The target is a DUF2442 domain-containing protein from Chloroflexota.

Target sequence: MSTSSDNGQVTPQATGVRIAGNLLRIGLNDGRELKVWIDQAPWLKWLSGATPDQQERWSIEPQGFAVYWEDLDDGVEISHLLEMASANNATIELSLPPPGGGAEYERHVSS

Starting minibinder: EIFEKLAKYMNDEEFQEFIDELYQFFEENEGFPAEEILDAAFDQIVEGEEFSEEEEEEWRRLIPILYKFYLRRKQQ

Structure prediction before any mutation:
Amino acid sequence: MSTSSDNGQVTPQATGVRIAGNLLRIGLNDGRELKVWIDQAPWLKWLSGATPDQQERWSIEPQGFAVYWEDLDDGVEISHLLEMASANNATIELSLPPPGGGAEYERHVSS
Amino acid sequence: EIFEKLAKYMNDEEFQEFIDELYQFFEENEGFPAEEILDAAFDQIVEGEEFSEEEEEEWRRLIPILYKFYLRRKQQ
């Protein structure tokens, strides 16, 4: 039924990563943010149990497909996180961008 | 790094199709030892292709990572 036929960019792409304590935050190219409570997700024990230096050495794979931790030889798949957030998984939260106080889509077509 | 080299060979649609096909392959071969599944996935990926020795080594590193992602989805 569902296919990747929308426009070739069905899944938002990771653009930035922060880890502070037990909260992993992944920024997406559409302005939303994934928040993952890595100490509450048993499948992320490999990350929550790592040293801060190991946690800091992440990379974003091309097309924003995944975030990978080289020292840990493991990572997280963005589409999977989004699916879990859509299923109301308590350890994963998807936030909308904060309100900007007025849409700032600049339509300056005149130069 | 390793995904960057693969992205040169595939646009976004091709990459998504590749991932979907690989996960299907893993699903179809549930029940076999992991080593056999990984070896078979590698053989299928390089079949008929002219990957360099370096590129083949990168596939051998990447495939187990993708298998971990697949298994993680099955457990969810």

Every structure and outcome here comes from computer prediction, not from measurement.

Might F3H/K68Y weaken the binder's predicted hold on the target?

Prediction: Yes, greatly. In the starting design, our reference, binder F3 rests against target E61, P62 and F65, while binder K68 hydrogen-bonds to the backbone of target D73. The variant cannot be placed reliably, so its contacts are unknown and neither change can be singled out.

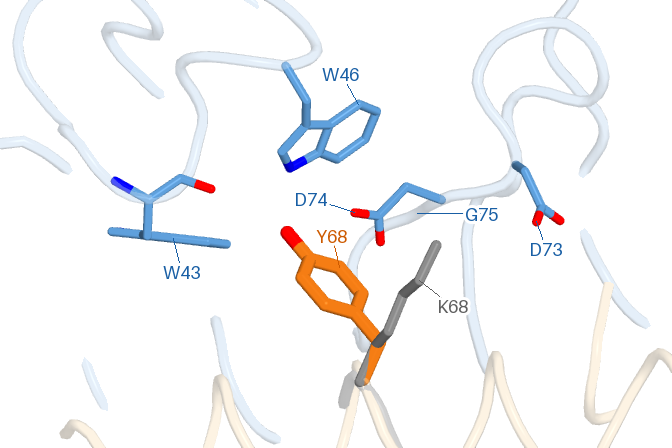
K68Y near target W43, D73 and D74, overlaid on the earlier pose, with the old side chain gray, the new orange and target residues blue. In every panel, a dashed line is a polar contact in that particular model; some don't hold up in repeat predictions, and the text doesn't count them.

Would ordering M10Q/K68Y/R73L give us a better predicted binder?

Prediction: No, a far worse one, again with no dependable placement. Binder M10 only grazes target Q63, but binder R73 forms salt bridges with target E77 and E83, which leucine cannot do. K68Y is also suspect, since both variants so far contain it.

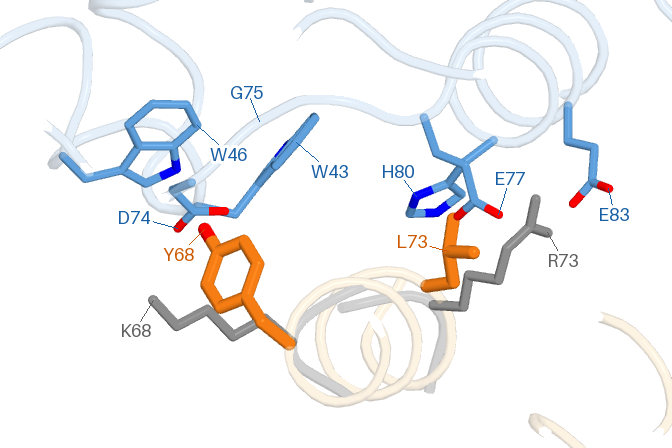
R73L and K68Y near target D74, E77 and E83, overlaid on the earlier pose.

Is the F3L variant modelled as a stronger binder?

Prediction: Yes, stronger, and it becomes the reference. The smaller leucine in helix 1 keeps none of the ring's steady contacts, and the binder shifts. Binder D12 and Q16 now hydrogen-bond to target Q13 and the T11 backbone, respectively, and binder R61 pairs with target E61. Removing bulk may allow a better fit elsewhere.

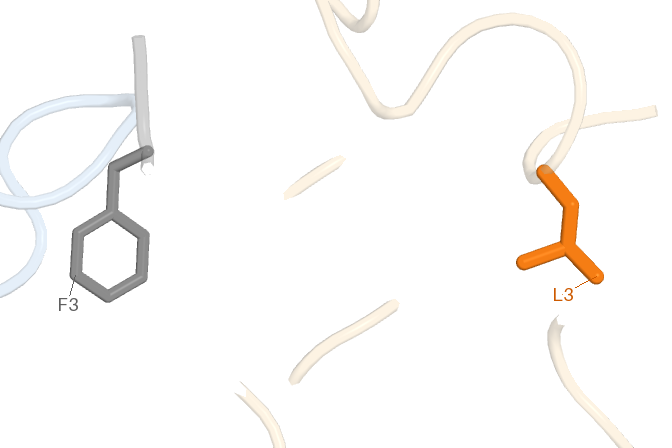
F3L, with the old binder overlaid on the new pose and no target residue close enough to draw.

After E1S/M10S/D12P, should we expect more or less avid binding?

Prediction: More avid, so all three changes carry forward. Binder position 1 has no steady contact either way. Position 10 loses its backbone hydrogen bond to target Q63, but binder Y9 gains one. P12 lies against target Q13, replacing aspartate's hydrogen bond, and binder L3 reaches target P62. Proline may suit this early turn of helix 2, though its contribution is not isolated.

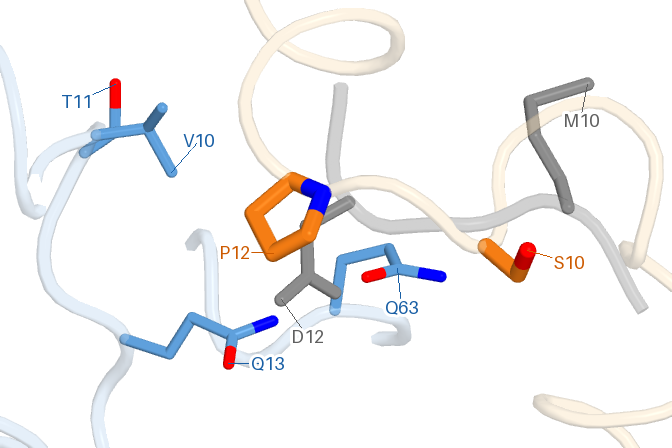
D12P and M10S with target T11, Q13 and Q63.

Is R61H/R73F expected to increase affinity?

Prediction: No; a large decrease is expected. Both changes are in helix 4. Binder H61 loses the salt bridge to target E61. Binder F73 still leans on target H80 and E83, but forfeits the bridges to E77 and E83 and a hydrogen bond to S79. Packing probably cannot replace positive charge beside these glutamates.

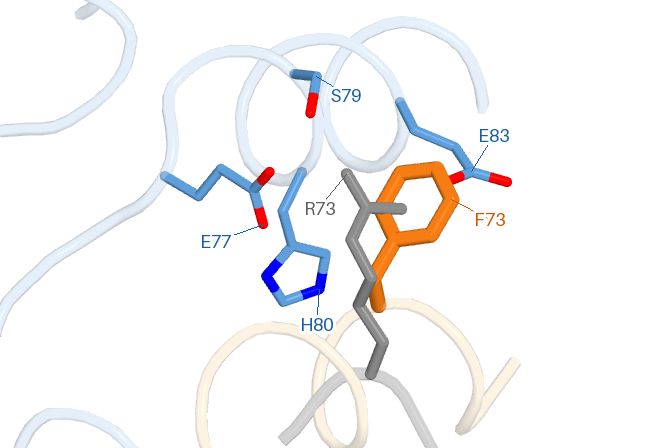
R73F with target E77, S79, H80 and E83.

Could I19Y make this a weaker binder in the model?

Prediction: Yes, much weaker. The tyrosine in helix 2 keeps isoleucine's contact with target F65 and adds a hydrogen bond to target E77. However, binder L3 loses target P62, and binder Y9 and F15 lose target Q63. The larger ring may gain its bond by unseating its neighbors.

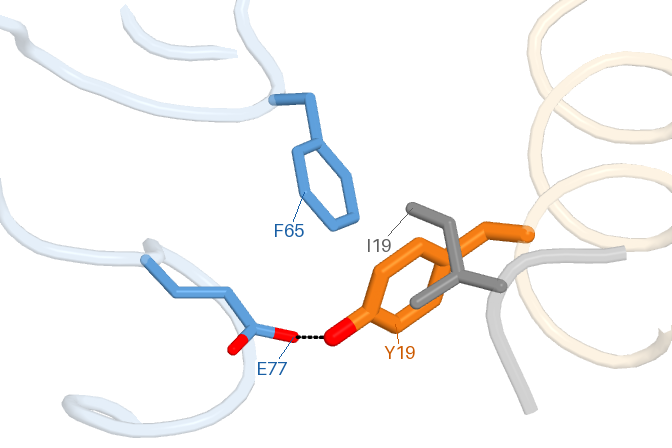
I19Y with target F65 and E77.

Would P12N/I19W/R61N be a better order, going by the model?

Prediction: No, a far worse one. Binder N12 trades target Q13 for the Q63 backbone, and binder N61 loses the salt bridge to target E61. The binder shifts, with its W19 leaving target F65 and bonding to target E77, which binder Y23 loses. Bulk at 19 again looks disruptive, though the other changes may contribute.

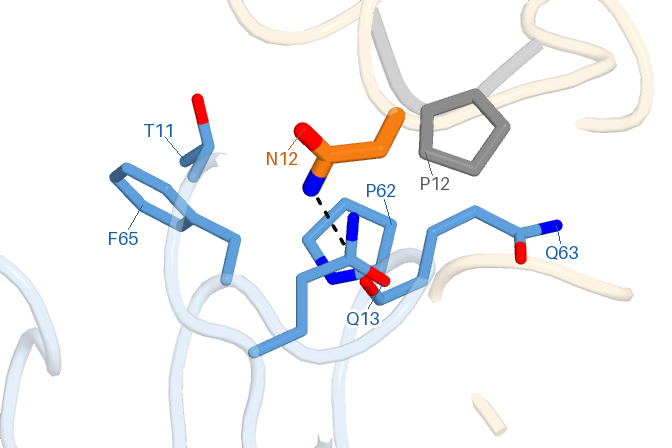
P12N near target Q13 and Q63, with the old binder overlaid on the new pose.

Is F15M/Q76H predicted to bind more strongly?

Prediction: No, far more weakly. Binder M15 touches target Q63 and F65 just as phenylalanine does, while the binder's terminal H76 lies against target H80 instead of hydrogen-bonding to it. These modest differences do not explain so large a drop.

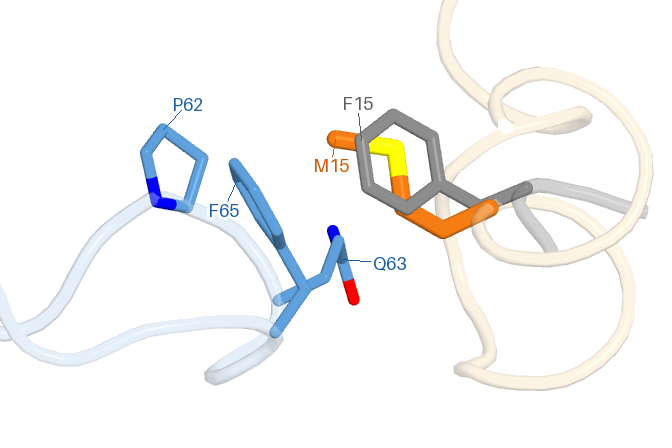
F15M with target P62, Q63 and F65.

With E4D/L66I, does modelled binding become more or less avid?

Prediction: More avid, and this is the new reference. Binder position 4 has no steady contact before or after, and binder I66 meets target F65 as leucine does. Elsewhere, binder E13 gains target T11 and binder F69 gains target Y68, while binder K68 loses a salt bridge to target D73. A subtle repacking is plausible, but neither change can claim it alone.

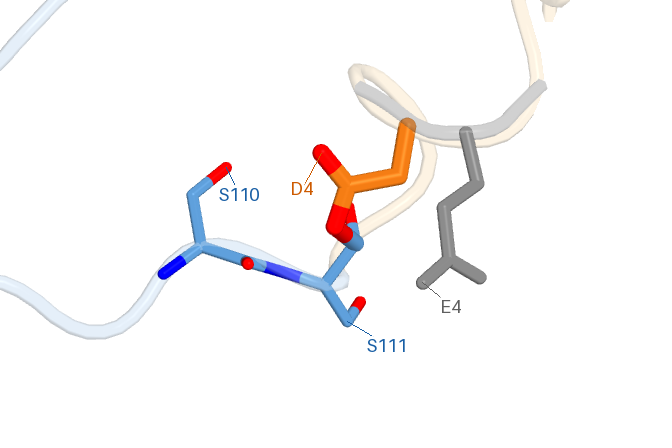
E4D with target S110 and S111.

Should we expect higher affinity from E17Q/F69L/R72Q?

Prediction: No; little change is expected, and the reference stays. Binder position 17 makes no steady contact. Binder L69 loses target A66 and Y68 but still covers F65 and the G75 to E77 stretch. Binder Q72 replaces the salt bridge to target D74 with a hydrogen bond, keeping target W43 and the G75 backbone. Charge at 72 therefore seems dispensable here.

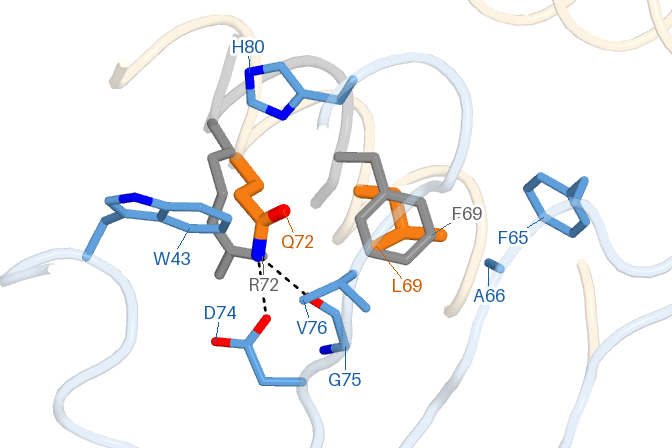
F69L and R72Q with target W43, F65, D74 and G75.

Might F69M cost us any predicted binding?

Prediction: Yes, it is a weaker binder. Methionine keeps target A66, G75, V76 and E77, but loses both aromatic partners, target F65 and Y68. Since leucine retains F65 in the previous step, reaching that ring may be what matters.

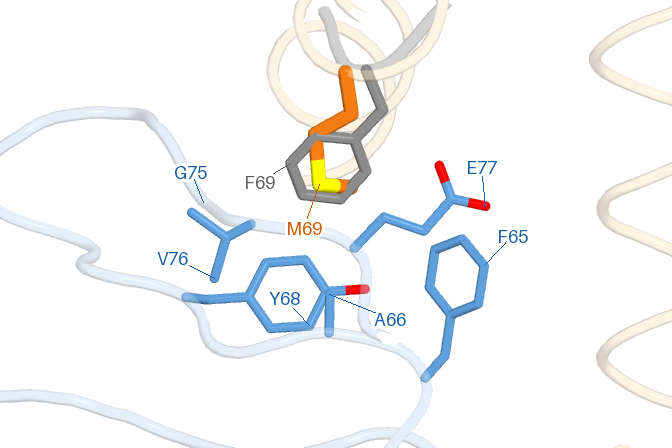
F69M with target F65, A66, Y68 and V76.

Would ordering I2Y/R72Q improve on our predicted binder?

Prediction: No, it is worse. Binder position 2 merely brushes the target with either side chain. Binder Q72 hydrogen-bonds to target D74 and the G75 backbone, but lacks arginine's salt bridge and its contact with target W43. Binder P12 and E13 also lose target T11, so the cause is uncertain.

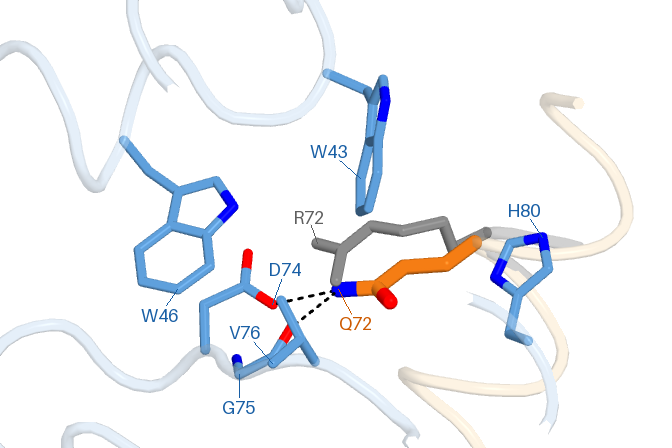
R72Q with target W43, D74 and G75.

Is the E58M variant a stronger binder in the model?

Prediction: No, it binds about as well and is not kept. Methionine removes a negative charge near target E61 and just grazes target P62. Binder R61 gains a salt bridge to target E70, while binder P12 and E13 lose target T11. Either the repulsion is minor or these effects cancel.

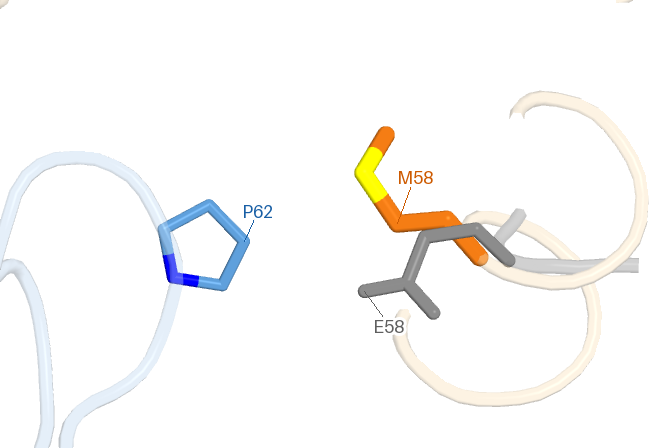
E58M with target P62.

After I2Y/F69L/R72Q, is binding expected to be more or less avid?

Prediction: Apparently neither, so the reference stays. Binder Y2 has no steady contact, binder L69 keeps target F65, and binder Q72 touches target W43 while bonding to D74 and G75. Only F69L separates this from the weaker I2Y/R72Q prediction, suggesting that leucine helps the neighboring glutamine fit.

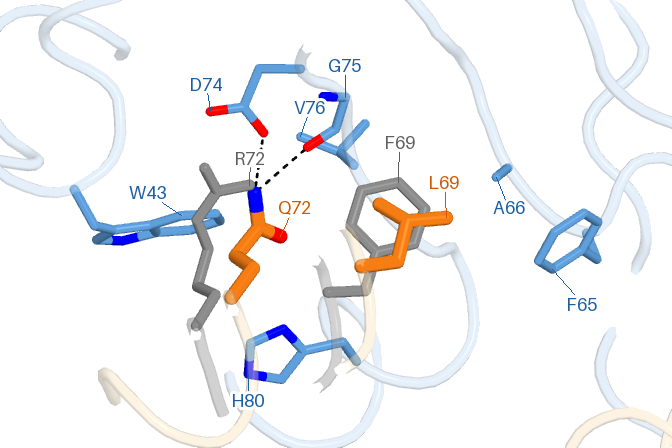
F69L and R72Q with target W43, F65, D74 and V76.

Is F15I/Y23F expected to raise affinity?

Prediction: No; a decrease is expected. Binder I15 keeps target Q63 but loses the ring's contacts with P62 and F65. Binder F23, lacking a hydroxyl, cannot hydrogen-bond to target E77 and hardly reaches it. Either loss from helix 2 could be responsible.

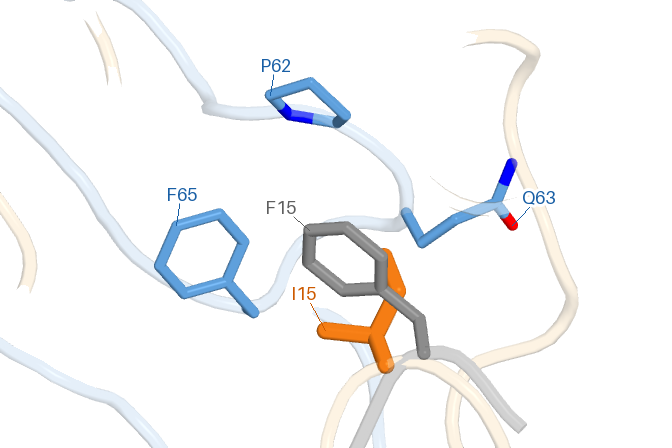
F15I with target P62, Q63 and F65.

Could I65W weaken predicted binding?

Prediction: Yes, greatly. Binder I65 sits against target Y68. Tryptophan keeps that contact, adds a hydrogen bond there and extends to target D73 and D74, but binder F69 loses target Y68. That loss is tolerated in other variants, so the likelier problem is a large ring crowding an acidic edge.

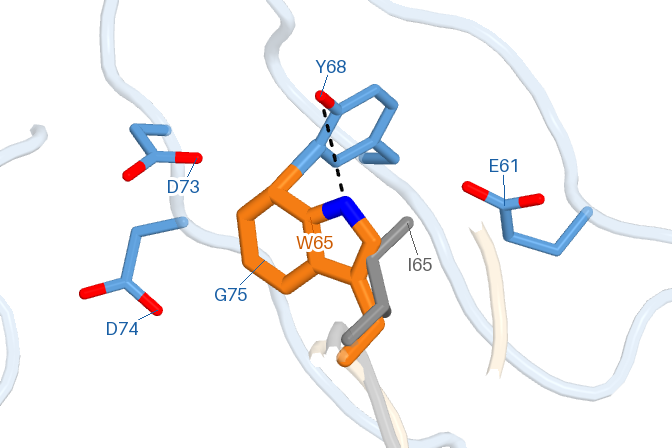
I65W with target Y68, D73 and D74.

Would N11S/F69L give us a better binder, as modelled?

Prediction: No, an equivalent one, which is not kept. Binder position 11 skims target Q63 either way. Binder L69 gives up target A66 and E77 but holds F65, Y68, G75 and V76. Binder R72 loses target W43 and the G75 backbone bond, so neither seems essential alone.

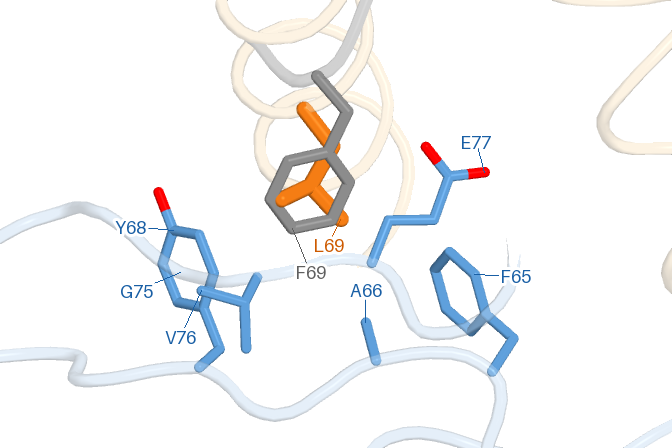
F69L with target F65, Y68, G75 and V76.

Is D4Q/L62V/R72L predicted to be a stronger binder?

Prediction: No, far weaker. Binder position 4 still lacks steady contact, and binder V62 keeps leucine's contact with target P62. Binder L72 loses target W43 and the polar bonds to D74 and G75. Unlike glutamine, leucine has no side-chain hydrogen-bond donor, making it the likeliest cause, though it is not tested alone.

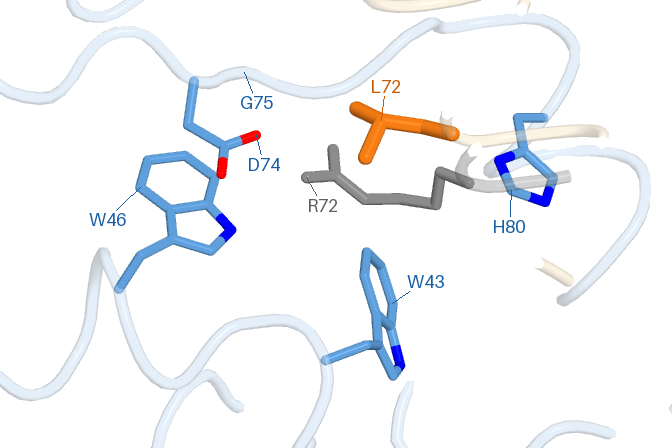
R72L with target W43, D74 and G75.

The best design overall carries E1S/F3L/E4D/M10S/D12P/L66I, and is predicted to bind far better than the start, with a confidently modelled interface.

Final sequence: SILDKLAKYSNPEEFQEFIDELYQFFEENEGFPAEEILDAAFDQIVEGEEFSEEEEEEWRRLIPIIYKFYLRRKQQ

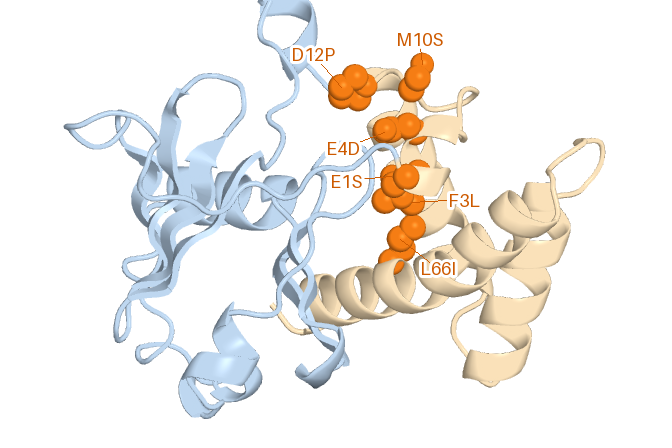
The final complex, with the target pale blue, the binder pale orange and side chains that differ from the start as orange spheres.

What does this target want? The predictions favor a hydrophobic center, with binder F15, I66 and F69 on target F65, and binder I65 on target Y68. Leucine appears acceptable at binder position 69, while methionine fares worse.

Around that center, they favor partners for the target's acidic residues: binder R73 for E77 and E83, binder R61 for E61, and the hydroxyl of binder Y23 for E77. Binder position 72 appears to need hydrogen-bond donors for target D74 and G75, from arginine or, alongside L69, glutamine. These preferences are inferred from combined changes. Toward the binder's N-terminus, the predictions favor leucine over phenylalanine at 3, and the best design sets P12 and E13 against target T11.

They disfavor large aromatics at binder positions 19 and 65, even when these add hydrogen bonds, and variants with hydrophobic replacements at 72 or 73 or tyrosine at 68. An added contact seems useful only if the surrounding interface still fits.